User: The target is UDP-3-O-acyl-N-acetylglucosamine deacetylase from Caulobacteraceae, an enzyme of lipid A synthesis.

Target sequence: MSVRSDHRQKTTVAPAIIAGVGVHTGDRVRLAVRPAPAGTGIVFVRTDIKDRDNRIPVSGEAVVDARLNTMIENAAGVRLSTIEHLMAAFAALGVSNAVVEVDGPELPILDGSALQFVQLLDRAGFRRQEAPIRYIEILEPIRVQEGDKTAALLPCDRYEMRFEIDFDTPVIGNQVVDFVVDEETFRNEIMAARTFGFAHEVEALRRAGLARGGSLENAVVIDGDQILN

Starting binder, an 80-residue minibinder: FDRVHLELVQSKFHDFKEFKRILKKLGKAFRENGSKFRIRDPDDDDDDDDDDDGDVDDFLADFFADIRHFMFFFFFEVNS

What is the site like?

Reply: It spans target strands around Y135–I138, K149–L154 and Y159–D166, plus nearby helices and loops, mixing hydrophobic side chains with backbone available for hydrogen bonding. All structures and binding changes here are computed, with none confirmed by measurement.

User: Each step alters the parent, the best binder so far. What verdict would you give F1Y/L8A?

Reply: Neutral; predicted binding is flat. At the binder's tip, Y1 gives up contact with target I136 and Y159. In the first strand, A8 loses target A151 but keeps F163 and the backbone bonds to R162 and E164, which may explain the tolerance. The parent stays.

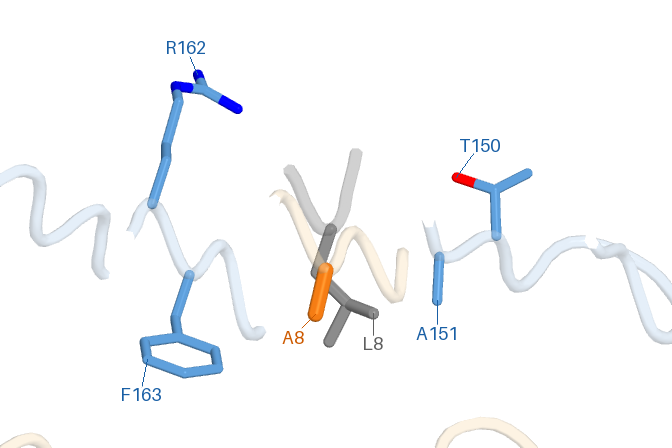
L8A near target A151, R162 and F163, with the old side chain gray, the new one orange and target residues blue. Throughout, dashed lines are the polar contacts of just the one model drawn; the text counts only contacts that most of the models share.

User: Describe the predicted consequence of F13L/E77Q/N79D.

Reply: None. The smaller loop residue L13 still meets target F167, though it loses K149, I165 and a backbone bond to D166. Binder positions 77 and 79 hardly engage the target either way. Nothing is kept.

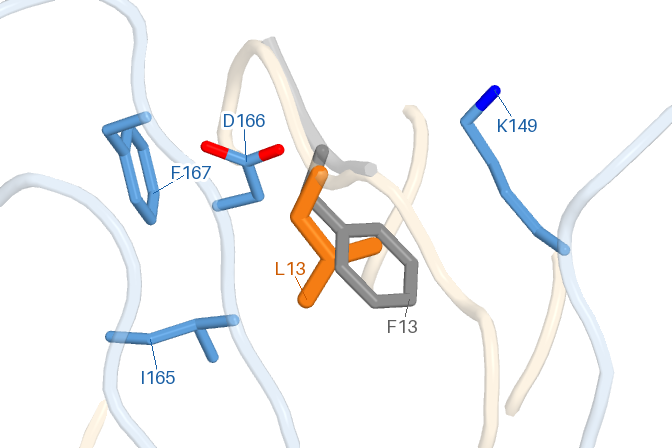
F13L beside target K149, I165, D166 and F167.

User: Rate I22V/L26A as a modification.

Reply: Harmful, most likely, by prediction. In the binder's first helix, I22 and L26 together cover target V144 and K149–L153. V22 retains only K149, and A26 scarcely reaches the surface. Shortening both probably leaves this hydrophobic patch underfilled, so the pair is dropped.

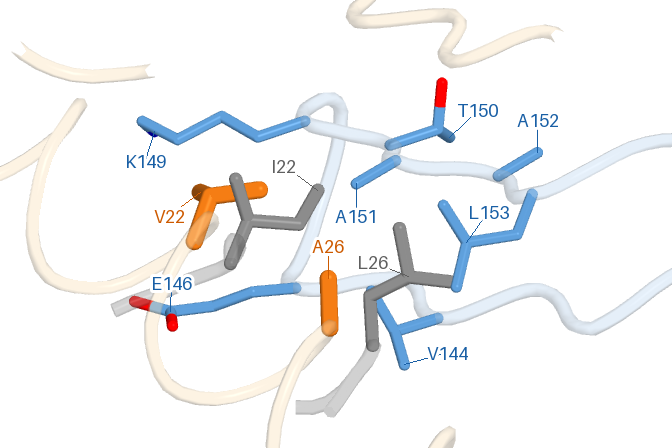
I22V/L26A facing target V144 and K149–L153.

User: True or false: with L26K/R40H, predicted binding falls below the parent's.

Reply: True, by a wide margin. No reliable bound arrangement emerges, so the new contacts are unknown. Lysine would bring charge to the hydrophobic patch at target V144, A151 and L153, while histidine would probably forfeit the salt bridge from the binder's second strand to target E137. Either could contribute; both are discarded.

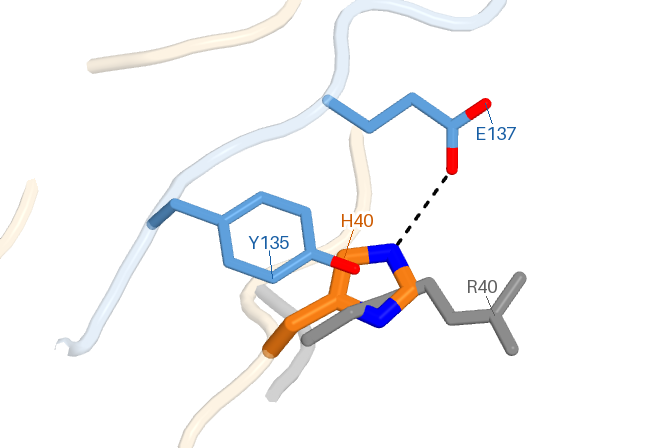
R40H with target Y135 and E137.

User: What's the expected effect of D58L/F63Q?

Reply: Neutral. In the binder's second helix, position 58 only brushes target S59 before and after. F63 lies against target L153 and Y159, whereas Q63 hydrogen-bonds to Y159, perhaps offsetting the lost packing. The parent stands.

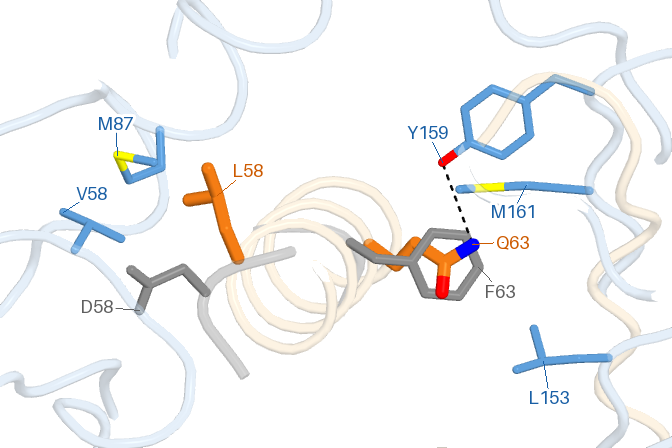
F63Q/D58L near target V58, L153 and Y159, with the old binder laid onto the new pose.

User: If we make F1W/R21D/F37V, do we lose affinity?

Reply: No, predicted affinity is kept. W1 preserves the aromatic contact with target I136 and Y159. D21 loses the salt bridge to target E146, and V37 loosens its hold on I136 and I138. New backbone bonds from binder D2 and R3 may compensate. None carries forward.

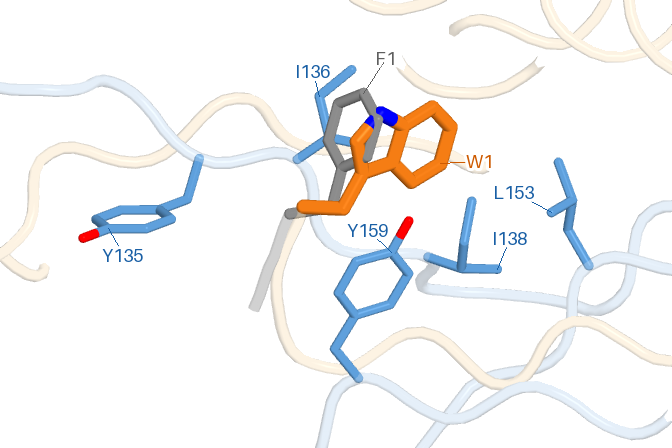
F1W beside target I136 and Y159.

User: What is your verdict on L8Y/F37E?

Reply: Strongly unfavourable; predicted binding drops sharply. Y8 keeps its backbone bonds and target F163 but loses A151, while E37 largely lets go of target I136 and I138. A8 and V37 show similar losses in tolerated variants, so those alone explain little. Tyrosine's bulk or glutamate's charge in hydrophobic surroundings may be the cost. Both are dropped.

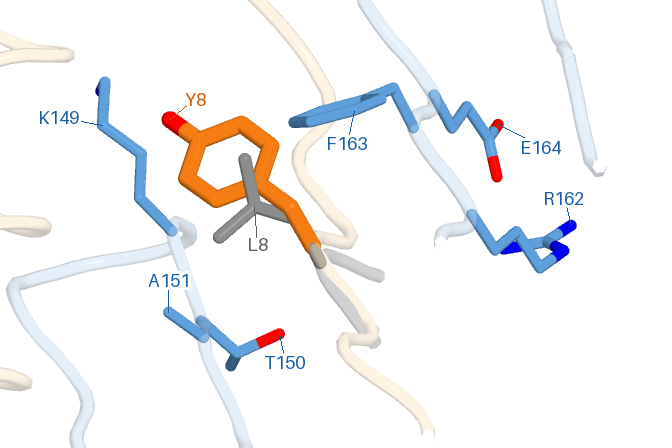
L8Y among target A151, R162, F163 and E164.

User: A verdict on the predicted consequence of D2N/V4G/N79A?

Reply: None. G4 loses side-chain contact with target I136 and I138, but keeps its backbone bonds and adds one to C156. N2 trades contact with target Y135 for a hydrogen bond to the I136 backbone, and A79 reaches target I227. Backbone pairing seems to sustain this stretch. The parent remains.

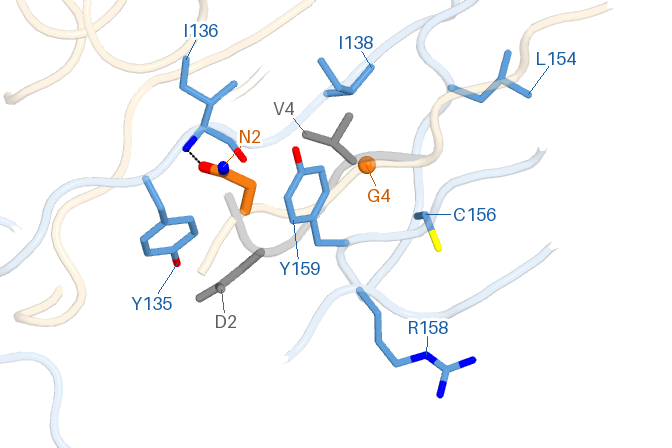
V4G/D2N near target I136, I138, C156 and Y159.

User: How would you rate H5A/E77K?

Reply: Most likely neutral, according to the prediction. A5 loses histidine's hydrogen bond to target E160 but retains the backbone bond to L154. K77 only grazes target E189, so the charge reversal has little to act on. Neither is adopted here.

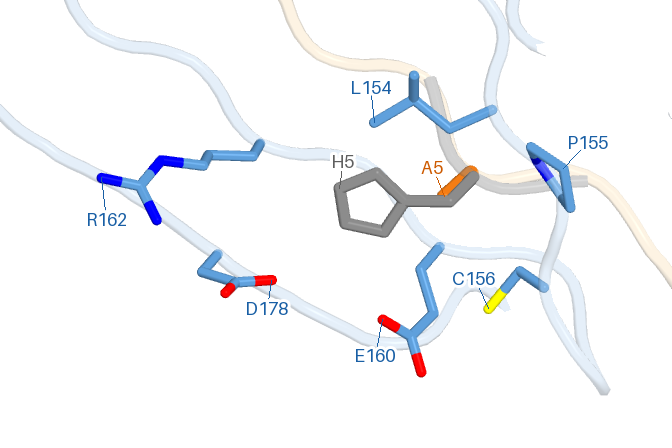
H5A beside target L154, C156 and E160.

User: True or false: R3Q/K20R is expected to bind less well than the parent.

Reply: False; it is predicted to bind about as well. Q3 loses target Y135 and a backbone bond to I138. R20 preserves the salt bridge to target D65 and adds contact with R67, so the changes may balance. The parent is unchanged.

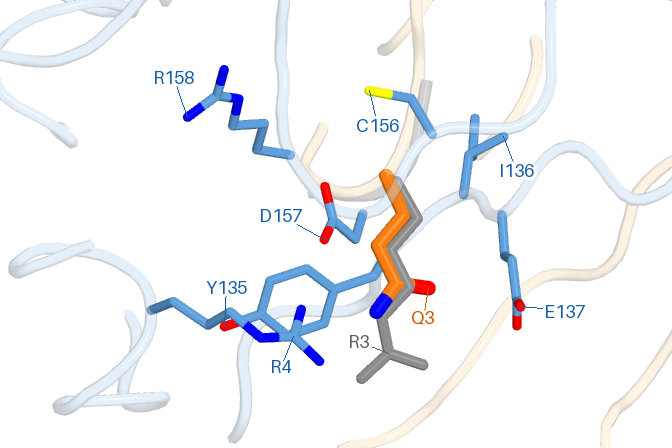
R3Q near target Y135, E137 and D157.

User: What's the predicted effect of F30L/M71W?

Reply: Positive. L30, in the binder's first helix, keeps target I136 and L153 while releasing I138. In the second helix, M71 contacts target F163, whereas W71 reaches I165, F167 and F196. Its broad ring plausibly suits that aromatic cluster, though neither substitution is tested alone. This becomes the parent.

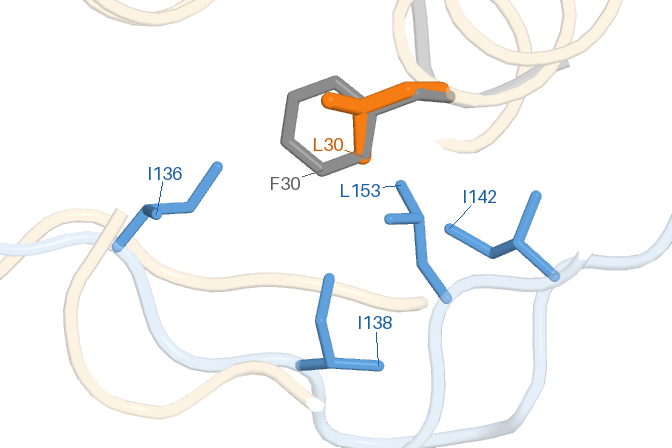
F30L beside target I136, I138 and L153.

User: Does K36R/F75Y/E77K cost us affinity?

Reply: No, we are predicted to gain it. Loop residue R36 keeps lysine's contacts and adds a hydrogen bond to the target's P141 backbone. Y75 holds target F196 and I222 but loses I172, and position 77 touches target V177 before and after. Salt bridges also form from binder E7 to target R143 and binder D49 to target R134. The credit cannot be divided, and all three enter the parent.

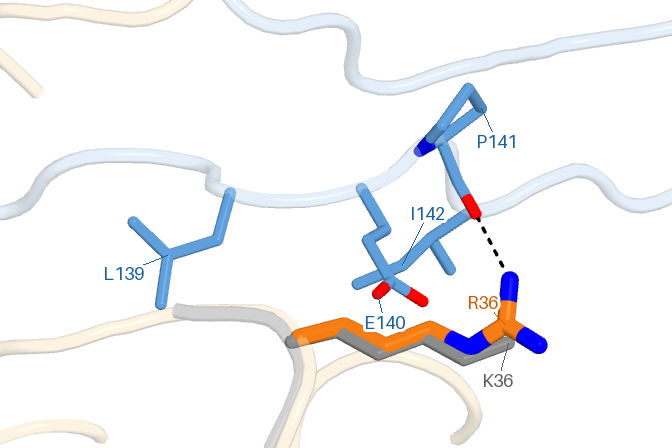
K36R alongside target L139, E140, P141 and I142.

User: Your verdict on H5A/I22L?

Reply: Unfavourable; predicted binding goes down. A5 again loses target E160, and L22 keeps K149 but loses V144, T150 and A151. Since H5A is tolerated in an earlier background, suspicion falls on position 22, where isoleucine's shape may fit better than leucine's. The parent stays.

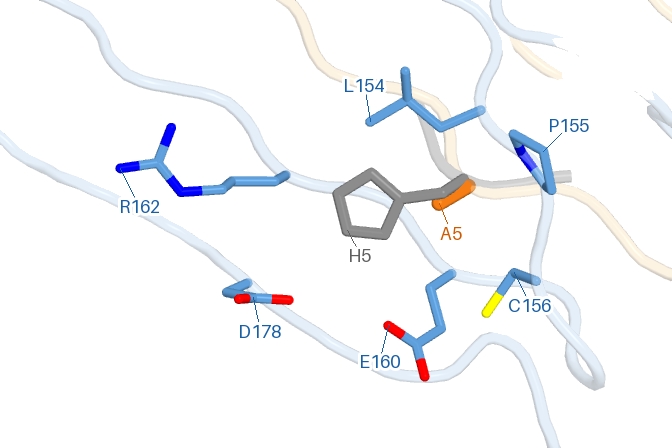
H5A near target L154, C156 and E160.

User: Give me a verdict on the predicted consequence of E7I/R36K/F70M.

Reply: Decline, and a large one. I7 touches target L154 but loses the R143 salt bridge and A152 backbone bond. K36 gives up the bond to target P141. M70 keeps target M161, F179 and I190 and gains F163, but loses A88, V181 and F186, suggesting it fills this pocket less well than a ring. Any of these could matter, and none is kept.

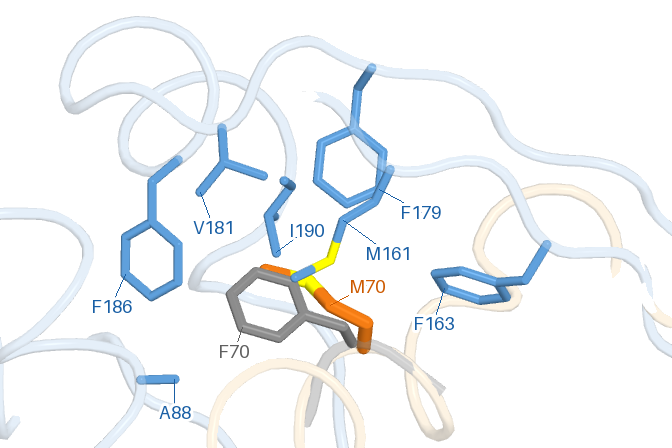
F70M among target A88, M161, F179, V181, F186 and I190.

User: Rate E18D/K20R/F64M.

Reply: Probably harmful, on the prediction. The shorter D18 still touches target K149 but loses its salt bridge. R20 maintains the bridge to target D65, and M64 still meets target V63. Backbone bonds from binder D2 and R3 also vanish, so the cause may not be local. The set is dropped.

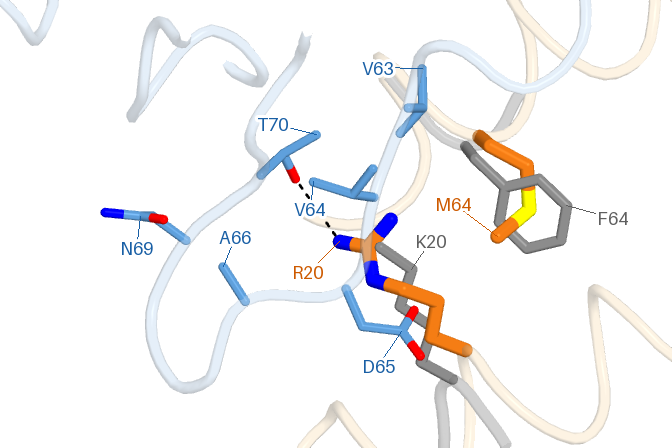
K20R/F64M near target V63, D65 and A66.

User: Which design comes out best overall?

Reply: The one carrying F30L/K36R/M71W/F75Y/E77K. It is predicted to bind far better than the start, with a confidently modelled interface.

Final sequence: FDRVHLELVQSKFHDFKEFKRILKKLGKALRENGSRFRIRDPDDDDDDDDDDDGDVDDFLADFFADIRHFWFFFYFKVNS

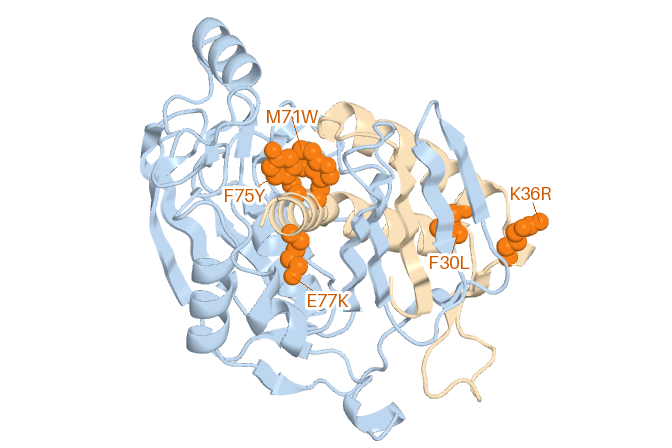
The final complex, with the target pale blue, the binder pale orange and side chains that differ from the start as orange spheres.

User: What does this target want from a binder?

Reply: The predictions favor backbone pairing through binder residues 2–10 and 36–40, backed by well-fitted hydrophobic side chains. These include I22 and L26 over target V144 and A151, L8 by target F163, and a nonpolar residue 37 by target I136 and I138. The second helix supplies aromatics: F70 in the pocket around target F186, with W71 and Y75 against target F196.

Around these, the favored design pairs binder E7 with target R143, binder E18 with target K149, and a positive residue 20 with target D65, while binder R36 bonds to the target's backbone. Binder positions 1, 58 and 79 appear permissive.

The predictions argue against shrinking or reshaping residues 22 and 26, placing charge at 26 or 37, enlarging residue 8, and removing the ring at 70. Each of those lessons is an inference from substitutions made in combination.